# Reading a nanobody interface, mutation by mutation

Our starting design is a 123-residue nanobody directed at a divalent cation tolerance protein from Alcaligenaceae.

Target sequence: MTFVFISKVIFMKTDTGNCIVIYSTVPDLLLGKRIAHILVEEKLAACVNLSAPGLSIYLWENVVEGTEEITLTIKTTRESQQACIQKIAQLHPYELPEIIVVPILDGHAPYLYWVQQQTKI

Starting nanobody: QVQLQESGGGLVQAGGSLRLSCAASERPISDYAVGWFRQAPGREREFLAQITRTRGTPYYAESVKDRTTISRDNAKNTVYLEMNNLNADDTGIYFCAAQNGGQRIVERHYKYWGQGTQVTVSS

Structure prediction before any mutation:
Amino acid sequence: MTFVFISKVIFMKTDTGNCIVIYSTVPDLLLGKRIAHILVEEKLAACVNLSAPGLSIYLWENVVEGTEEITLTIKTTRESQQACIQKIAQLHPYELPEIIVVPILDGHAPYLYWVQQQTKI
Amino acid sequence: QVQLQESGGGLVQAGGSLRLSCAASERPISDYAVGWFRQAPGREREFLAQITRTRGTPYYAESVKDRTTISRDNAKNTVYLEMNNLNADDTGIYFCAAQNGGQRIVERHYKYWGQGTQVTVSS
């Protein structure tokens, strides 16, 4: 192990510690695609992954029920977090949309660096 | 409780346009997310469009999104549905309905319903 290799690993890990995932759910794929396109085009997210339809289970007036939804997995940074949340809420068809933030604790450093570069204005 | 009344139905020629009004009384329409549904003869009621309470964000069913517009006029306490390029499959009873700012677009979450207005599309 050379000093250069150790320095590169430490440097990349330090530089990528601000990456986050934002999760949201939407009622249909075409709306999800529109939201994803806008977030990437405006550099609010590096990448948005859309799931196949899944089932959301919840209580409504004391009845457990379910409906099909599409999950958006949004890779971005803490610097873009507030603007990304606000854009999603603006575009979302629900009054109380699911928009939650999860920190990325670690990952493949070149990928996380790419996330940072894609969200720079 | 909010009371809803649809108007603007009737006979429309195929290829024509539909313009419906959903007038609210007893409460401001802006307290609710408001949707439009329709029921064709012998079929289940289907969702067409919703407009959100807070931001006025429209959302459309896939089958009608290319030819449909929902809008709101708070001063007139009214939500509108416009639909173009009508065909025979658009014949049915059109309802507006309101929900108290639900987290999802699900028919049974709409607690307040209008009486419906008949739309008939002829060739």
């Amino acid at each position: 192990m050379t000093f250069v290799f150790i320095s590169k690993v430490i440097f990349m890990k330090t530089d990528t510690g601000n990456c986050i995932v934002i999760y949201s759910t939407v009622p249909d794929l075409l709306l999800g695609k529109r939201i994803a396109h806008i977030l990437v085009e405006e550099k609010l997210a590096a990448c948005v992954n859309l799931s196949a339809p899944g089932l959301s289970i919840y209580l409504w007036e004391n009845v457990v029920e379910g409906t099909e939804e599409i999950t958006l997995t949004i890779k971005t940074t803490r610097e873009s977090q507030q603007a990304c949340i606000q854009k999603i809420a603006q575009l979302h068809p629900y009054e109380l949309p699911e928009i939650i933030v999860v920190p990325i604790l670690d990952g493949h450093a070149p990928y996380l660096y790419w996330v940072q570069q894609q969200t720079k204005i | 409780q909010v009371q809803l009344q649809e108007s603007g139905g009737g006979l429309v020629q195929a290829g024509g346009s539909l313009r419906l009004s959903c007038a609210a009384s007893e409460r401001p329409i802006s307290d609710y997310a408001v949707g439009w549904f329709r029921q064709a003869p012998g079929r289940e009621r289907e969702f067409l469009a919703q407009i959100t309470r807070t931001r006025g964000t429209p959302y459309y069913a896939e089958s009608v999104k290319d030819r449909t517009t929902i809008s709101r006029d708070n001063a007139k306490n009214t939500v509108y549905l416009e639909m173009n390029n009508l065909n025979a499959d658009d014949t049915g009873i059109y309802f507006c309905a309101a929900q108290n700012g639900g987290q999802r677009i699900v028919e049974r979450h709409y607690k307040y319903w209008g009486q419906g207005t008949q739309v008939t599309v002829s060739s």

Numbering runs sequentially along each chain, without an antibody scheme. All structures here are computed, as is every reported gain, loss or tie.

The nanobody sits mainly on two loops. Its CDR2 lies along target residues A89 to E95, where a helix gives way to a loop, and extends Y59 toward target P27, D28 and L31. Its CDR3 covers target Y58, W60 and Y94 and forms salt bridges to target E61, E65 and E69. Each mutant is built on the current lead, the best design so far, and compared with it.

## 1. R53H

Here R53H is predicted to keep binding steady. In CDR2, R53 packs against target E95, forming a salt bridge and a backbone hydrogen bond with it. Histidine trades the salt bridge for another hydrogen bond, while binder T52 loses contact with target P93. A full positive charge therefore seems dispensable here. The starting design remains the current lead.

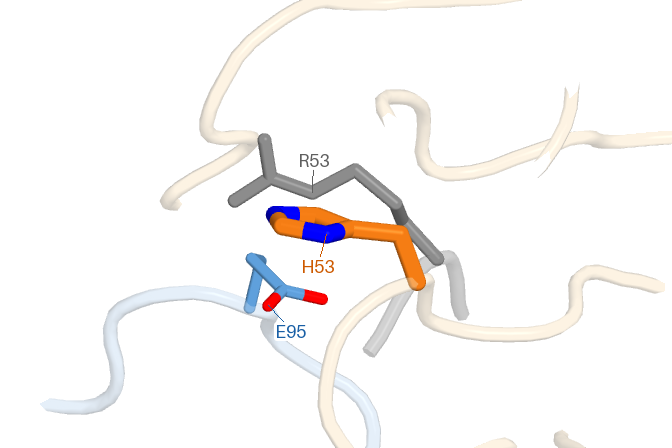
R53H beside target E95, with the old side chain gray, the new one orange and target residues blue. In every panel, a dashed line is a polar contact in that particular model; only those that persist from model to model count as bonds in the text.

## 2. R55K+I105R

The pair R55K+I105R is predicted to underperform the current lead by a wide margin. Beforehand, R55 in CDR2 rests on target A89, and I105 in CDR3 on target Y94. The mutant has no reliable modelled placement, so there are no new contacts to read. Putting charge into a hydrophobic contact may be costly, but we cannot separate the two mutations.

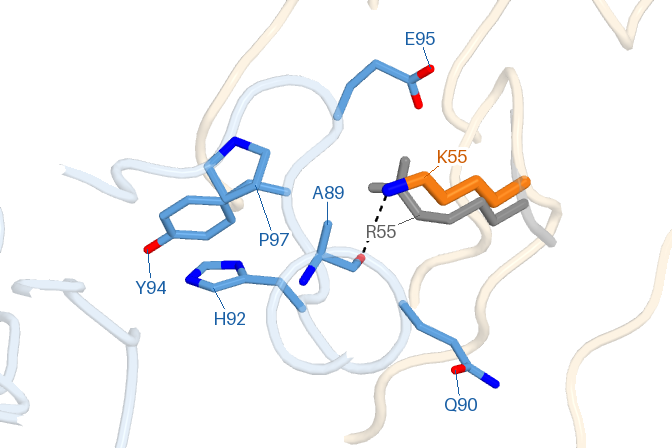
R55K with target A89, Q90 and nearby loop residues.

## 3. Q103F

With Q103F, the predicted interaction is essentially undisturbed. This CDR3 glutamine lies against target L96, whereas phenylalanine lies against target Y58. One contact replaces another, plausibly an even trade, and we keep the current lead.

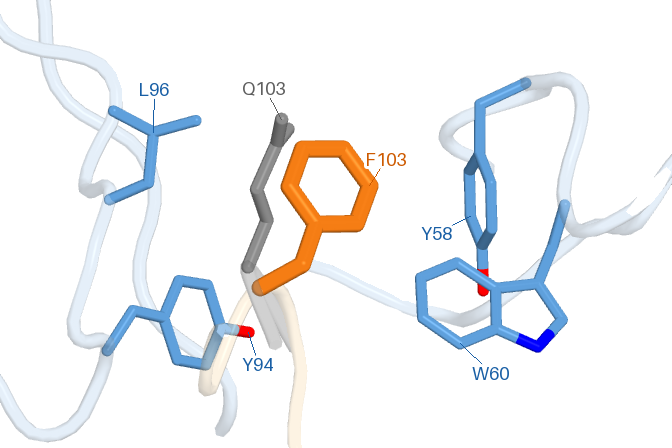
Q103F among target Y58, W60, Y94 and L96.

## 4. V106I

Predicted affinity for V106I is about unaltered. Valine in CDR3 only grazes target Y58 and T67. The larger isoleucine settles against T67, but binder H109 loses its packing with target Y58. Gain and loss may cancel, and the mutation is not retained.

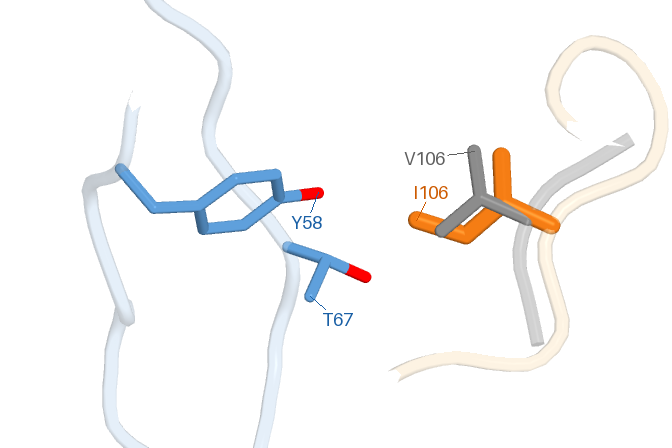
V106I next to target Y58 and T67.

## 5. R55Y

Here R55Y raises predicted binding. Arginine contacts target A89, while tyrosine covers both A89 and Q90, suggesting that a broad ring suits this helix end. Elsewhere, binder K111 gains contact with target W60, and framework E62 loses contact with target L30. This mutant becomes the current lead.

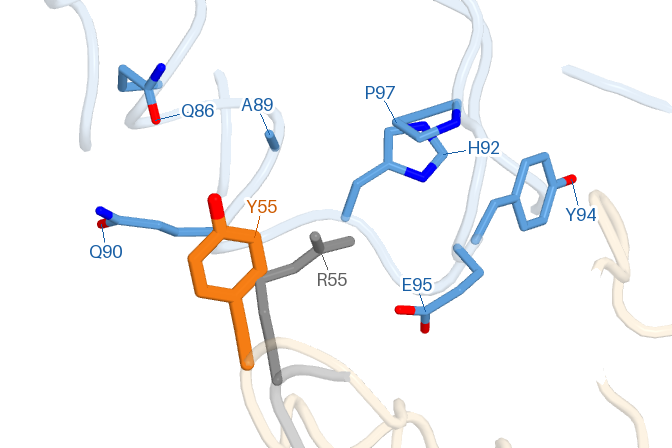
R55Y near target Q86, A89 and Q90.

## 6. T54V+R104L

Set against the current lead, T54V+R104L is expected to perform far worse. T54 in CDR2 hydrogen-bonds to target E95, but valine has no hydroxyl and scarcely reaches it. In CDR3, leucine preserves R104's packing on target Y58 and Y94 and adds T67, yet gives up the salt bridge to target E69. Either polar loss could explain the decline.

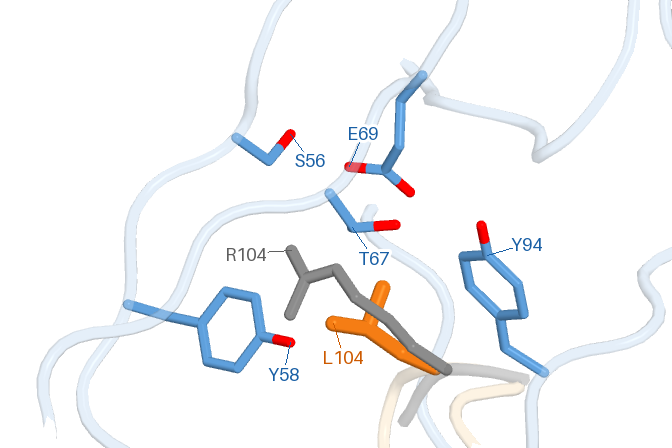
R104L among target Y58, T67, E69 and Y94.

## 7. T52N+T54S

With T52N+T54S, the modelled interaction is reinforced. T52 in CDR2 packs against target P93; asparagine instead hydrogen-bonds to the backbone of target H92 and contacts E95. Serine keeps a hydroxyl at 54, along with both hydrogen bonds to target E95. Binder I105 also gains contact with target P93. The new backbone bond is a plausible benefit, although neither mutation is tested alone. Both enter the current lead.

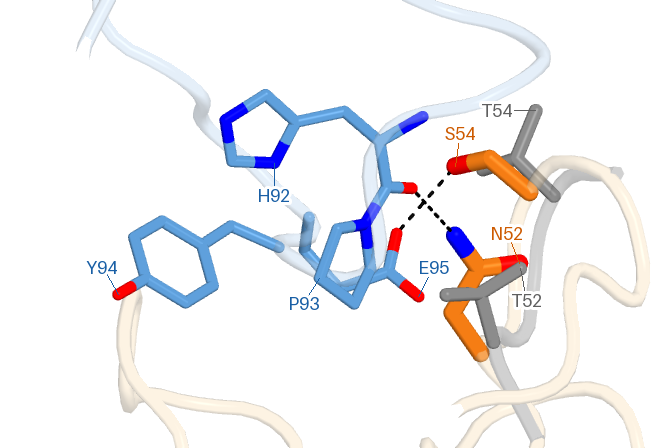
T52N+T54S along target H92, P93, Y94 and E95.

## 8. Y59P+R104Q

Predicted affinity for Y59P+R104Q is severely compromised. In the current lead, Y59 packs against target P27, D28, L31 and P93 and hydrogen-bonds to D28, while R104 pairs with target E69. Proline removes the aromatic ring and glutamine removes the charge. The mutant cannot be placed with confidence, so their separate effects remain unknown.

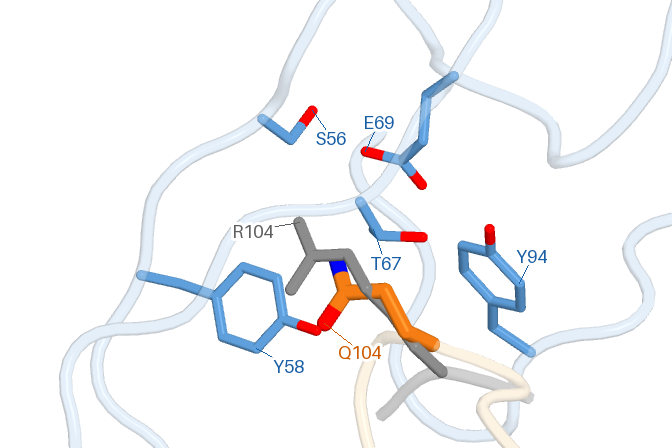
R104Q with target Y58, T67, E69 and Y94.

## 9. R53S+T57V+Q99H

Here R53S+T57V+Q99H raises computed binding. Serine replaces R53's salt bridge to target E95 with a hydrogen bond, keeping the backbone bond. T57 in CDR2 contacts target L91 and hydrogen-bonds to the backbone of Q90. Valine surrenders that bond but packs across target L91, H92 and P93, a largely nonpolar patch. In CDR3, Q99 has no stable contact, and histidine only brushes target E95.

The surroundings shift too. Binder Q103 gains a backbone-to-backbone hydrogen bond with target E95, A33 packs against E95, and N52 reaches target P93, while S54 loses its bonds to E95. A closer overall fit may explain the gain. All three mutations join the current lead.

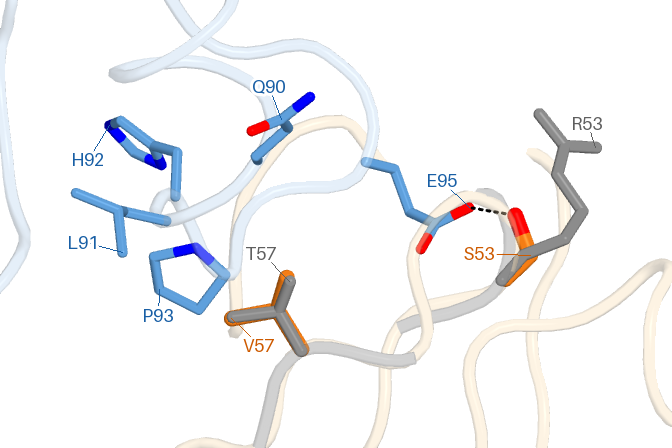
T57V and R53S beside target L91, H92, P93 and E95.

## 10. S53R+Y55G+Q103F

The combination S53R+Y55G+Q103F is predicted to fall far short of the current lead. Arginine restores the salt bridge to target E95, but glycine at 55 abandons target A89 and Q90. Phenylalanine at 103 contacts target Y58, W60 and L96 while losing glutamine's hydrogen bonds to the E95 and L96 backbone. Binder N52 also loses its bond to target H92. Removing the tyrosine is a reasonable suspect, though Q103F, neutral earlier, now has more to disrupt.

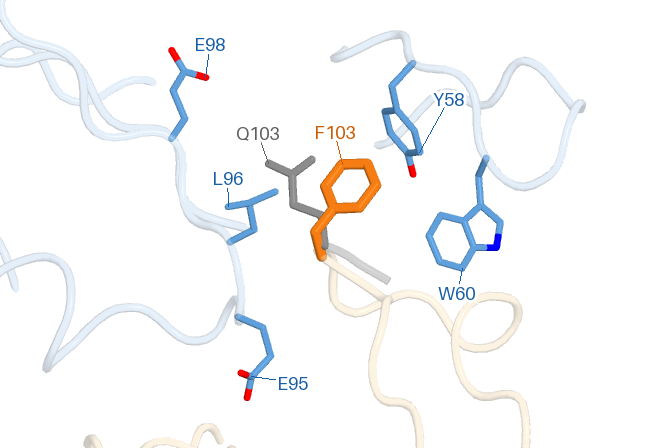
Q103F near target Y58, W60, E95 and L96.

## 11. Y55Q+I105W+R108K

With Y55Q+I105W+R108K, the predicted interaction is badly undermined. Glutamine barely retains the tyrosine's contact with target A89 and Q90. Tryptophan, despite its size, only skims target Y94, where isoleucine packs against both P93 and Y94. Lysine keeps R108's salt bridge to target E65 but not its packing. Binder Q50 and S53 each lose a hydrogen bond as well, suggesting a generally looser fit.

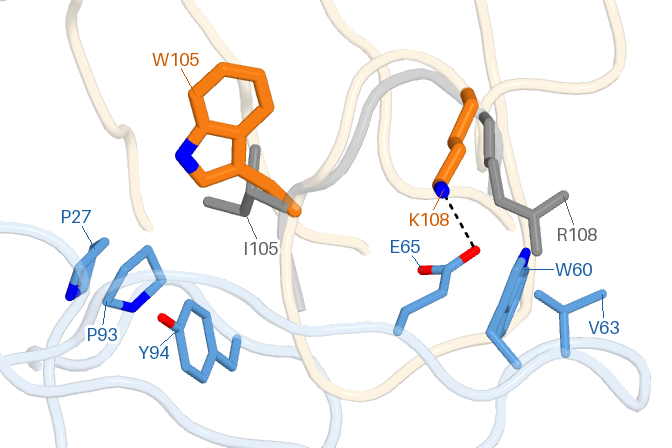
R108K and I105W with target E65, P93 and Y94.

## 12. Y59T+H109F

Computed affinity for Y59T+H109F is heavily compromised. Threonine is probably too short to span the target's P27, D28, L31 and P93 as tyrosine does. H109 in CDR3 lies against target Y58 and W60 and hydrogen-bonds to E65, a bond the phenylalanine side chain cannot make. No trustworthy complex emerges, so these explanations rest on the old contacts.

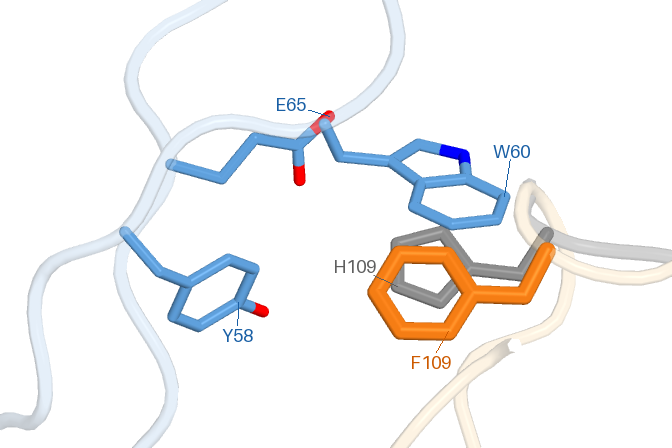
H109F with target Y58, W60 and E65.

## 13. V57T+G102P+R104I

Here V57T+G102P+R104I sharply lowers predicted binding. Threonine regains the bond to target Q90's backbone but loses valine's contacts with H92 and P93. In CDR3, proline packs against target W60, which glycine hardly reaches. Isoleucine at 104 keeps target Y58, T67 and Y94 but loses the E69 salt bridge. Binder Q103 also loses its backbone bond to target E95. Shape alone may be insufficient at 104, though the accompanying mutations leave this open.

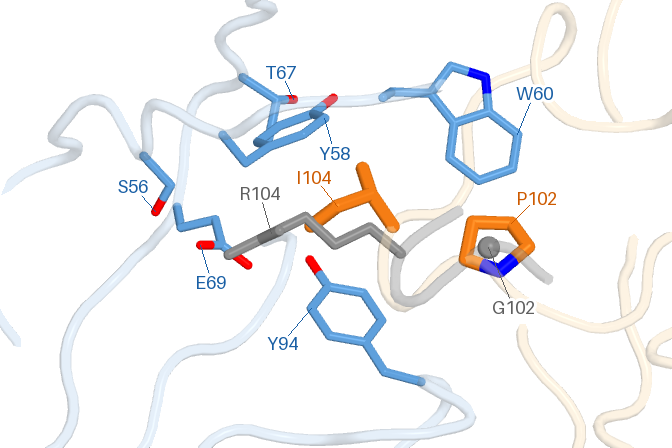
R104I and G102P among target Y58, W60, T67, E69 and Y94.

## 14. H109T

The single mutation H109T is predicted to underperform the current lead. Threonine keeps the contact with target W60 but loses histidine's packing on Y58 and hydrogen bond to E65. Binder Q103's backbone bond to target E95 also disappears. New hydrogen bonds from binder Y55 to target Q86, and from binder R108 to target W60, apparently do not compensate. Histidine probably suits this mixed site because it is both aromatic and polar.

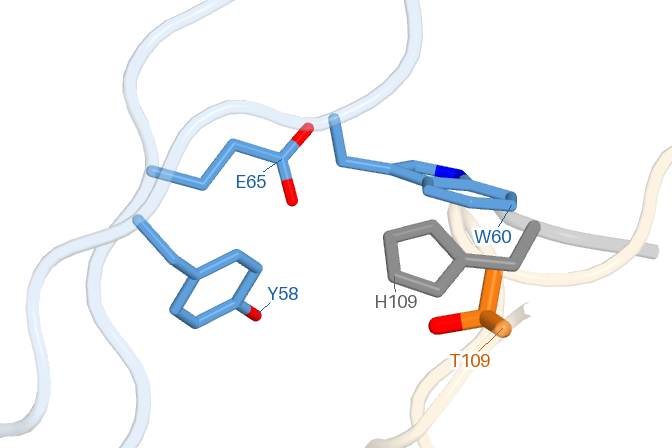
H109T beside target Y58, W60 and E65.

## 15. V57I+G102F+K111N

With V57I+G102F+K111N, the computed interaction is greatly weakened. Isoleucine contacts target Q90 instead of valine's L91, H92 and P93. Phenylalanine at 102 adds packing on target L96, while asparagine at 111 reduces the salt bridge with target E61 to a hydrogen bond. Binder S54 regains its bonds to target E95, but S53 and Q103 each lose one. Extra bulk may unsettle the loops, and the lost charge may also count.

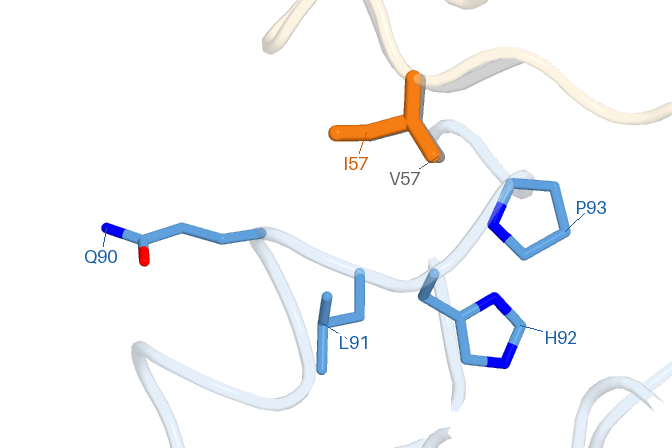
V57I near target Q90, L91, H92 and P93.

## The final design

The best design overall is mutant 9, carrying T52N+R53S+T54S+R55Y+T57V+Q99H. It is predicted to bind far better than the start, and its interface is modelled with confidence.

Final nanobody: QVQLQESGGGLVQAGGSLRLSCAASERPISDYAVGWFRQAPGREREFLAQINSSYGVPYYAESVKDRTTISRDNAKNTVYLEMNNLNADDTGIYFCAAHNGGQRIVERHYKYWGQGTQVTVSS

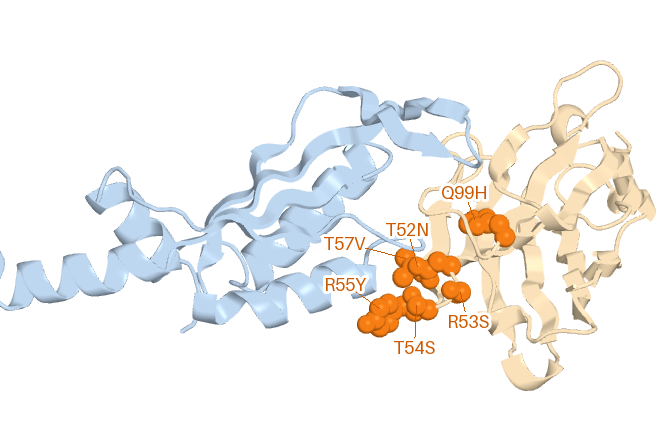
The final complex, with the target pale blue, the binder pale orange and side chains that differ from the start as orange spheres.

## What this target wants

In CDR2, the predictions favor close coverage of the target's A89 to E95 stretch. Tyrosine at binder position 55 is the one gain shown by a single mutation. Support for asparagine at 52, serines at 53 and 54, and compact, nonpolar valine at 57 comes from combinations. Binder Q50 and Q103 add hydrogen bonds to the target backbone, and Y59 bridges target P93 and the patch around D28.

In CDR3, the predictions favor keeping positive charges at 104, 108 and 111, opposite target E69, E65 and E61. They also favor isoleucine at 105 against target P93 and Y94, and histidine at 109 against target Y58, W60 and E65.

Avoid trading that histidine for threonine. Be wary also of removing the rings at 55 and 59, neutralizing 104, or enlarging 57, 102 or 105, although these cautions rest on mutants with several changes.